Biochemist: The target is bis(5'-nucleosyl)-tetraphosphatase [asymmetrical] from Planctomycetota.

Its sequence is: MRPSLYSSGFLVFRRATELEFLLMKHPNRWDLPKGHLDFGETKREAALRELWEETGIPNSRLWVDPTFEYQQRYWVRYPKDPAPRFKELTLFLGFLTGDVELKLTEHTGFEWLTWNPPHRIQAQTIDPLLDSVALHLQAAKTWPSLDAQR

The starting minibinder is: MTEEEIQLAKLYEVARLTELFMQGKISEEEVKAAIAAIARDGEEYEDLVMLFEYLAFGIDDLDPPDAQ

Structure prediction before any mutation:
């Protein structure tokens, strides 16, 4: 079916002592920085804008892996709509190229989690994405490191 | 009919079938058979079955709804 809504976002990695990835907190679930496309935006443009708006991570501190794109399609019902909508979420993979201090709204928490696949964090939306990323990173030859900035 | 109108009609049909299922008037297998009869292809069948499962079993969304 053709989606009637499109959103995009990021899974973001950093290298501290170990490799870590960013999850956003809600009261009873984990999420990623994401949101709907504005008129005229590409999926990547929307993902970058939403990442900045929700976390303060600027494009200048992010390397976006051009070879990774993850898509999920699902039904969602908004309180204002009487019917469910068919939504496509596109997720990109990004790596911090330098230290970034996150700035969040007080209503959104976050956590950096140590990368140690396989992960059993949230069976819906999170675990399948992380499995796909693990396969991708096993095949990948290079990625930016924090040391490359220096 | 436009493609959008056809898609909307299929959504309403799945909602109607789901209500009959929840009332115990038809089985899950009967719902899926009816969906197979209206789906254009295997991808659309899977998408419409997912709608039925979402409506019938209250499977929470895969992530929180976006703003608004």
């Amino acid at each position: 079916m053709r989606p009637s809504l499109y959103s995009s976002g990021f899974l973001v990695f950093r290298r501290a002592t170990e490799l870590e990835f960013l999850l956003m907190k809600h009261p009873n679930r984990w999420d990623l920085p994401k949101g709907h496309l504005d008129f005229g935006e590409t999926k990547r443009e929307a993902a970058l804008r939403e990442l900045w708006e929700e976390t303060g991570i600027p494009n200048s501190r992010l390397w976006v892996d051009p070879t990774f794109e993850y898509q999920q399609r699902y039904w969602v019902r908004y309180p204002k709509d009487p019917a469910p909508r068919f939504k496509e979420l596109t997720l990109f993979l990004g790596f911090l190229t330098g230290d970034v201090e996150l700035k969040l709204t007080e209503h959104t928490g976050f956590e950096w989690l140590t990368w140690n696949p396989p992960h059993r964090i949230q069976a819906q939306t999170i675990d399948p994405l992380l499995d796909s990323v693990a396969l991708h990173l096993q095949a990948a030859k290079t990625w930016p490191s924090l040391d490359a900035q220096r | 009919m436009t493609e959008e109108e056809i898609q909307l009609a299929k959504l309403y049909e799945v909602a109607r079938l789901t209500e009959l299922f929840m009332q115990g008037k038809i089985s899950e297998e009967e719902v899926k058979a009816a969906i197979a009869a209206i789906a254009r292809d295997g991808e659309e069948y899977e998408d419409l079955v997912m709608l039925f499962e979402y409506l019938a079993f209250g499977i929470d969304d895969l992530d929180p709804p976006d703003a608004q």

Structural biologist: All structures and changes in binding here are predictions, not measurements.

Biochemist: What does Q7W/D60E do to the binder?

Structural biologist: It ranks lower than the start, which remains our reference, the best design so far. Binder Gln7, in helix 1, lies against target Met1 and hydrogen-bonds to the backbone of target Arg2, while Asp60, in the binder's loop, has no regular partner. The variant cannot be placed reliably. Tryptophan may sacrifice that hydrogen bond, but neither replacement is tested alone.

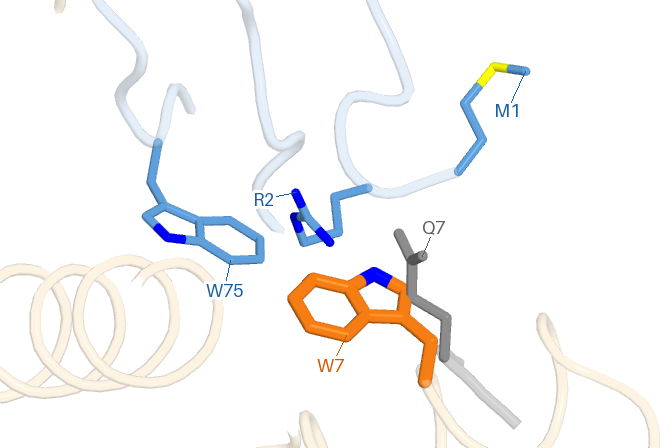
Q7W, with the old side chain gray, the new one orange, and target Met1, Arg2 and Trp75 blue. Only one of the repeated predictions is pictured each time, with dashes for its possible hydrogen bonds; a bond that most other predictions lack is treated as absent in the text.

Biochemist: How about M50P/D66L?

Structural biologist: Predicted affinity falls. Binder Met50, in helix 3, rests on target Tyr74 and Trp75. In the loop, binder Asp66 forms salt bridges with target Lys34 and Lys87 and a hydrogen bond with His36. No dependable binding mode emerges for the variant. Proline could disrupt the helix, and leucine cannot pair with charges, so either might be responsible.

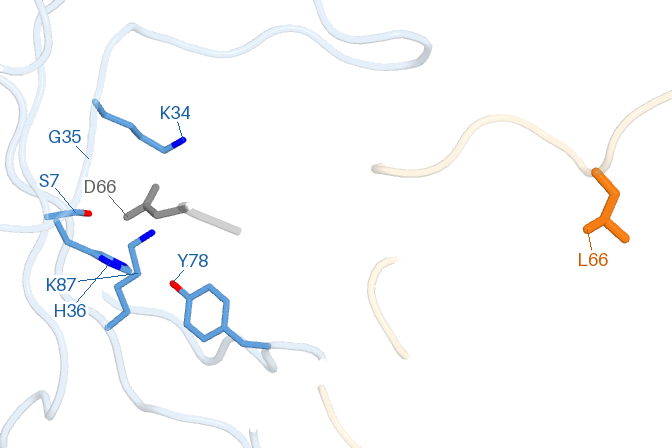
D66L overlaid on the earlier pose, near target Lys34, His36 and Lys87.

Biochemist: And E43Q/D47E, both in helix 3?

Structural biologist: That is expected to be a weaker binder. Binder Glu43 forms a salt bridge with target Arg73. Binder Asp47 fits against target Met1 and Phe86, hydrogen-bonding to the Met1 backbone and, through its own backbone, to target Trp75. The variant's placement is uncertain, but the longer glutamate might upset that arrangement.

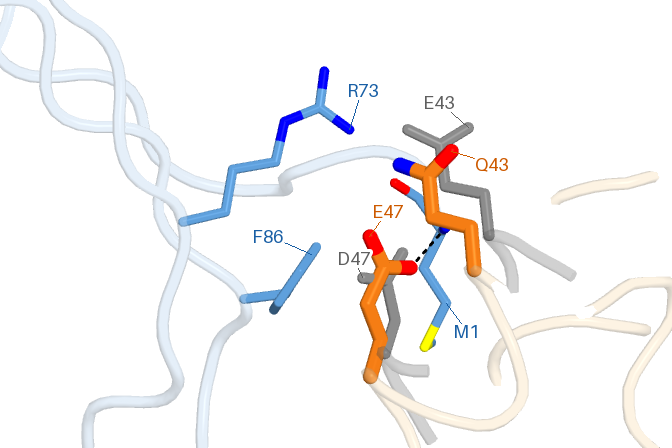
E43Q/D47E with target Met1, Arg73 and Phe86.

Biochemist: What happens with D63E/Q68M?

Structural biologist: The ranking hardly moves, so the reference stays. Binder Asp63 pairs with target Lys34 and hydrogen-bonds to Tyr74, though it sits near the target's similarly charged Asp31. Glu63 only grazes this area. Binder Met68 reaches target His36, where glutamine had no lasting contact. Losses and gains may cancel.

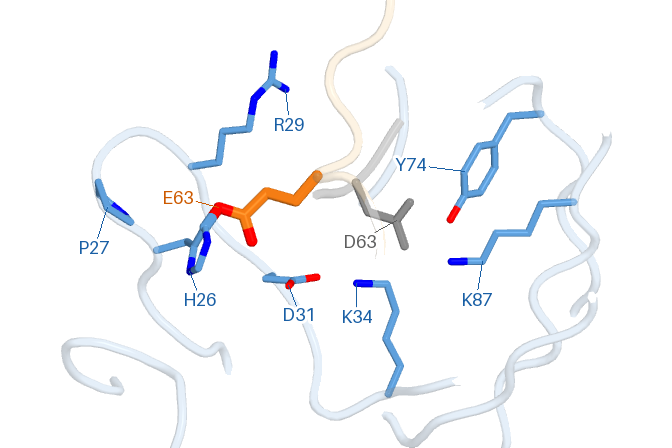
D63E among target Arg29, Asp31, Lys34 and Tyr74.

Biochemist: What about D61G, in the loop?

Structural biologist: Predicted affinity is about the same, and it isn't kept. Binder Asp61 uses its backbone to hydrogen-bond to target Arg29, whereas Gly61 just brushes target Tyr74 and Thr125. The aspartate side chain seems dispensable.

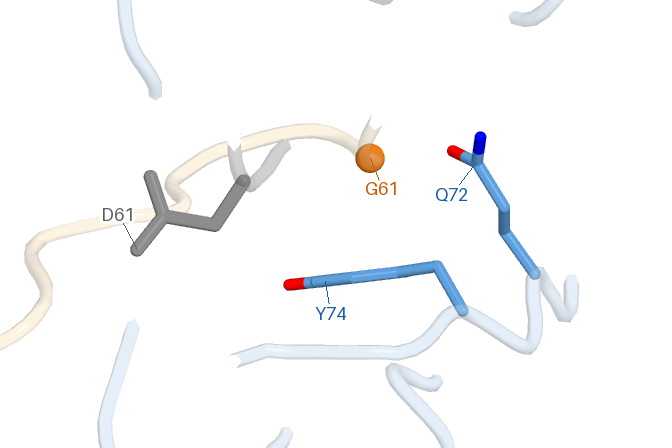
D61G near target Gln72 and Tyr74, with the old binder overlaid on the new pose.

Biochemist: How does L48A/L51F fare?

Structural biologist: It ranks lower. In helix 3, binder Leu48 touches target Met1, and binder Leu51 nestles against target Trp75 and Pro84. The new contacts are too uncertain to describe. Alanine removes hydrophobic surface while phenylalanine may crowd its neighbours, and this step cannot separate those effects.

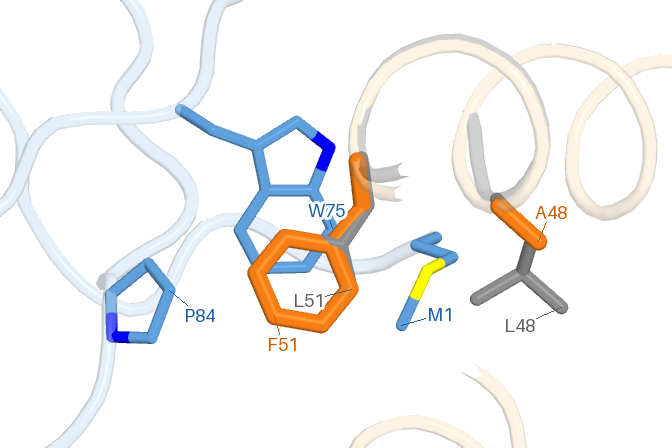
L48A/L51F overlaid on the earlier pose, with target Met1, Trp75 and Pro84.

Biochemist: And A15M, in helix 1?

Structural biologist: Predicted affinity rises sharply, making this the new reference. Binder Ala15 has no consistent contact, but Met15 reaches target Pro84. Its long, flexible, nonpolar side chain probably extends the hydrophobic patch around binder Leu51. Elsewhere, binder Tyr54 gains contact with target Val76, while binder Glu4 loses its salt bridge to target Arg2.

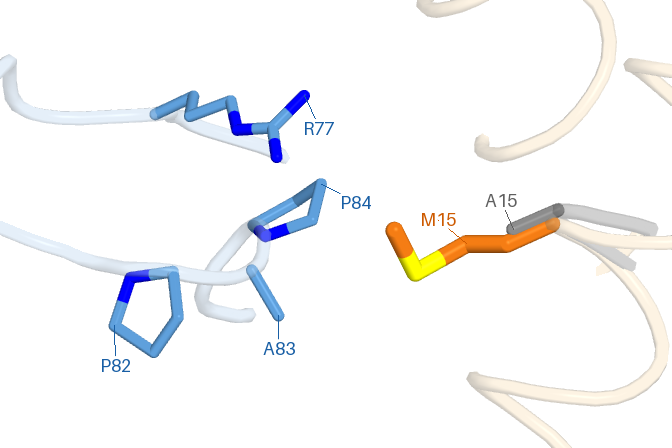
A15M beside target Pro82, Ala83 and Pro84.

Biochemist: With Met15 in place, what does E43Q do alone?

Structural biologist: It ranks level with the reference and isn't adopted. Binder Gln43 gives up the salt bridge to target Arg73, apparently at little cost. That points toward D47E as the problem in the earlier pair, although the background differs.

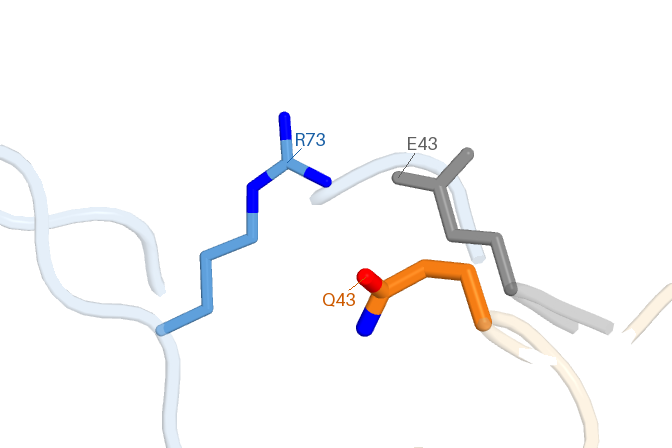
E43Q and target Arg73.

Biochemist: What comes of D63E/D66E?

Structural biologist: Predicted binding is essentially unchanged, so both aspartates stay. In this reference, binder Asp63 pairs with target Lys87 and hydrogen-bonds to Tyr78. Glu63 bridges to both Lys34 and Lys87 on the target, but loses that hydrogen bond and approaches the target's negative Asp31, perhaps an even trade. Binder position 66 makes only faint contact with either side chain.

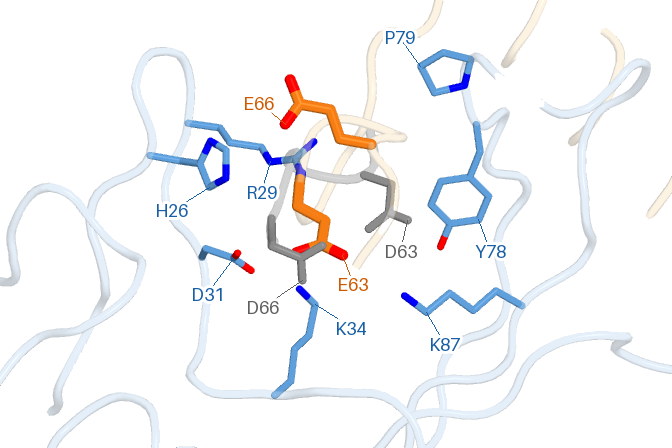
D63E/D66E with target Asp31, Lys34, Tyr78 and Lys87.

Biochemist: And L51W/Y54M, in helix 3?

Structural biologist: It ranks far lower. Binder Tyr54 lies across target Trp75, Val76, Arg77 and Pro84 and hydrogen-bonds to the Arg77 backbone, sharing part of that surface with binder Leu51. The variant has no trustworthy pose. Tryptophan may be too bulky, and methionine lacks tyrosine's broad ring.

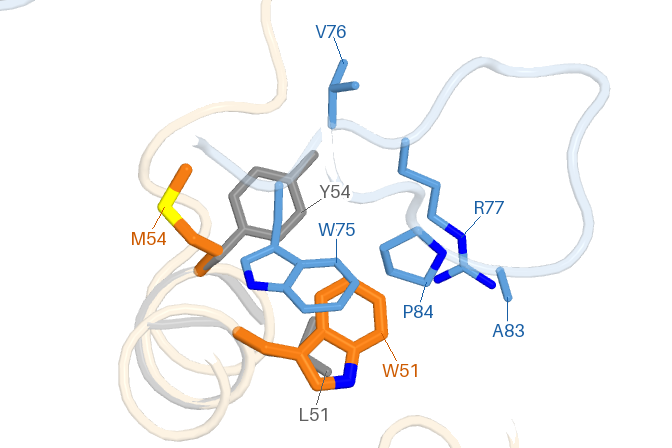
L51W/Y54M overlaid on the earlier pose, against target Trp75, Val76, Arg77 and Pro84.

Biochemist: What about L51I/P64E?

Structural biologist: This is expected to be a much weaker binder. Binder Pro64 ordinarily sits against target Arg29 and Asp31, but where the variant docks is unclear. Glutamate could repel Asp31 and loosen the loop, while isoleucine, branching nearer the backbone, could fit target Trp75 and Pro84 poorly. Either or both may matter.

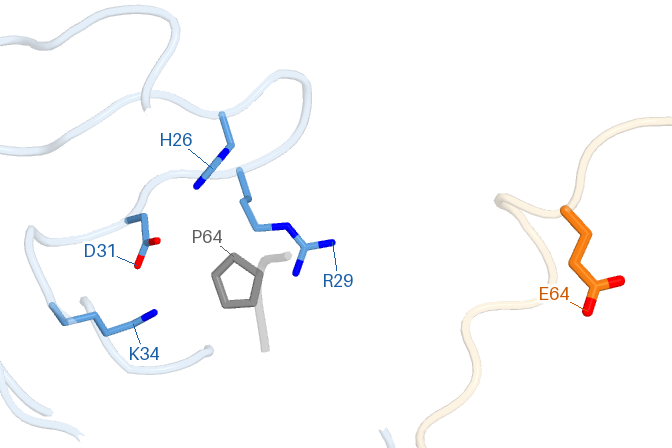
P64E overlaid on the earlier pose, near target His26, Arg29 and Asp31.

Biochemist: How does L11I/D61G compare?

Structural biologist: It ranks higher, and both replacements enter the reference. In helix 1, binder Leu11 touches target Trp75, while Ile11 touches target Met1 as well. Binder Gly61 loses the backbone hydrogen bond to target Arg29. Since D61G alone is neutral in the starting design, isoleucine's shape is a plausible explanation, though this step doesn't isolate it.

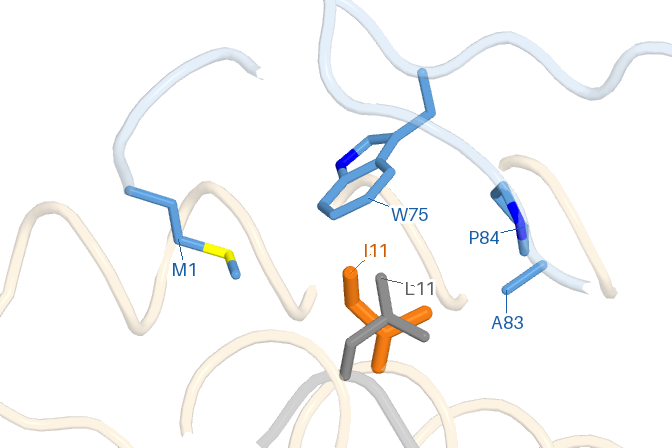
L11I with target Met1, Trp75 and Pro84.

Biochemist: What does Y54F/D60N do?

Structural biologist: Predicted affinity holds steady, and the reference stands. Binder Phe54 still covers target Trp75, Val76 and Arg77 without the hydrogen bond to the Arg77 backbone, suggesting that the ring matters more than the hydroxyl. Binder position 60 only skims the target around Gln124, as either residue.

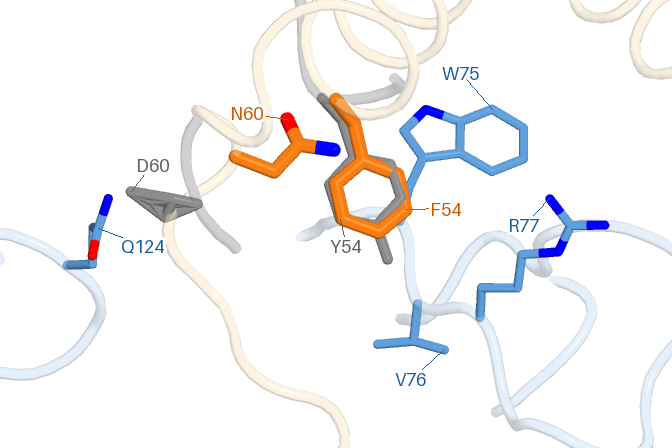
Y54F/D60N with target Trp75, Val76, Arg77 and Gln124.

Biochemist: And L51Y?

Structural biologist: Predicted affinity falls steeply. Binder Leu51 fits against target Trp75 and Pro84, and with tyrosine there no convincing complex is modelled. This single replacement implicates the position directly. Every variant lacking this leucine ranks lower, including the isoleucine one, so the site probably selects for shape as well as size.

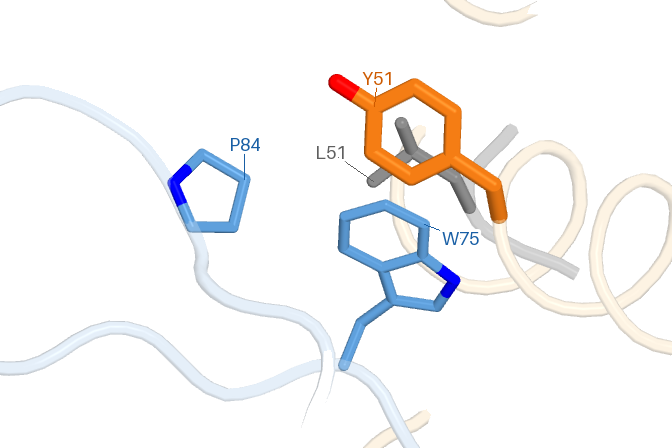
L51Y beside target Trp75 and Pro84.

Biochemist: What happens with I11V?

Structural biologist: It ranks about equally, so Ile11 stays. Binder Val11 keeps contact with target Trp75 but no longer reaches target Met1. That Met1 contact therefore seems insufficient to explain the earlier gain from L11I/D61G. Branching near the backbone, which valine and isoleucine share, might matter more.

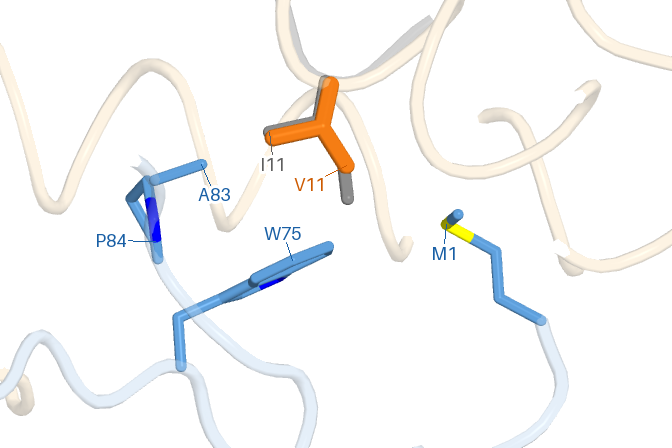
I11V near target Met1 and Trp75.

Biochemist: How about D47Q/M50L?

Structural biologist: The pair ranks lower. Binder Gln47 retains aspartate's contacts but lacks its charge, and binder Leu50 scarcely reaches target Trp75, which methionine lies against. The salt bridge from binder Glu43 to target Arg73 also disappears. Poorer coverage of Trp75 or the missing charge could account for the drop.

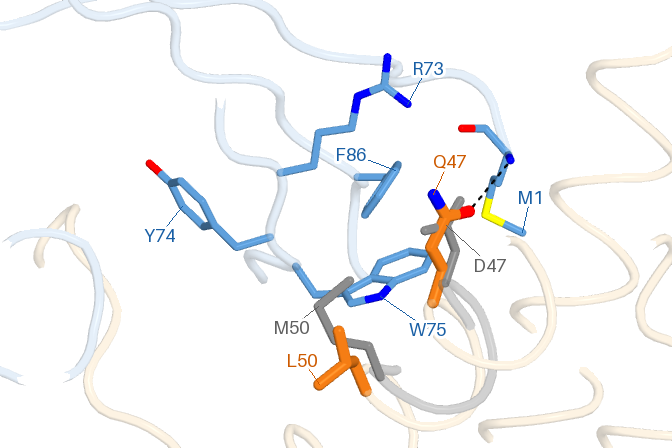
D47Q/M50L with target Met1, Arg73, Trp75 and Phe86.

Biochemist: And D60G/L62F, in the loop?

Structural biologist: It is expected to be a stronger binder and becomes the reference. Beforehand, binder Leu62 offers only a backbone hydrogen bond to target Arg29. Phe62 keeps it and settles among target Leu32, Lys34, Gln72, Tyr74, Leu89, Leu91, Thr125 and Ile126. The pose shifts, and binder Met50 regains contact with target Tyr74. The ring appears to fill a largely hydrophobic pocket, but binder Gly60, though hardly touching the target, may help the loop bend, so the credit belongs to the pair.

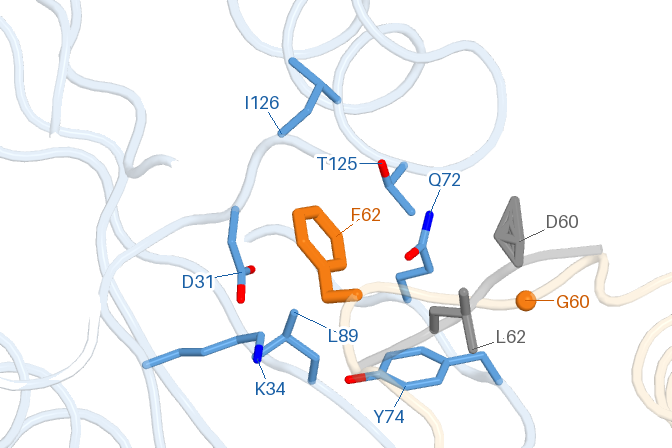
D60G/L62F near target Tyr74, Leu89, Thr125 and Ile126, with the old binder overlaid on the new pose.

Biochemist: Which design ranks highest overall?

Structural biologist: The one carrying L11I/A15M/D60G/D61G/L62F, which ranks far higher than the start.

Its sequence is: MTEEEIQLAKIYEVMRLTELFMQGKISEEEVKAAIAAIARDGEEYEDLVMLFEYLAFGIGGFDPPDAQ

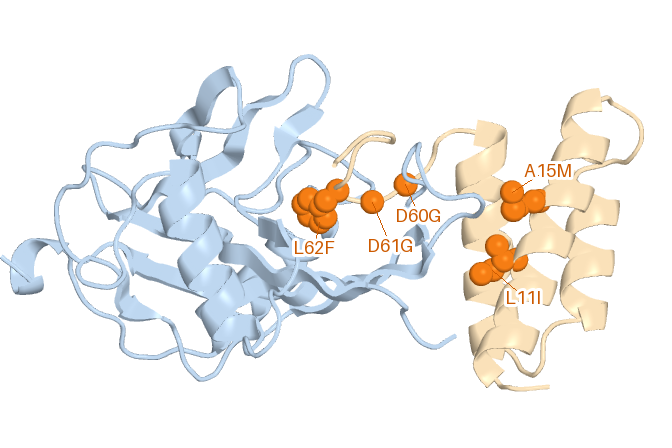
The whole final complex, with the target pale blue, the binder pale orange and side chains that differ from the start as orange spheres.

Biochemist: So what does this target want from a binder?

Structural biologist: The predictions favor well-fitted nonpolar side chains around target Trp75 and Pro84. On the binder, that means leucine at 51, methionine at 15, isoleucine or valine at 11, and tyrosine or phenylalanine at 54. They also favor Phe62, alongside glycines at 60 and 61, in the pocket beside target Tyr74. Binder Gln7, Asp47 and Leu48 around target Met1 seem worth keeping, as do binder Met50 and Pro64, though that evidence comes from paired replacements.

The binder's charge at 43 appears optional, and either acidic residue serves at 63 and 66. The predictions argue against proline within helix 3, an acidic residue at 64 facing target Asp31 and, most clearly, an aromatic ring in place of binder Leu51.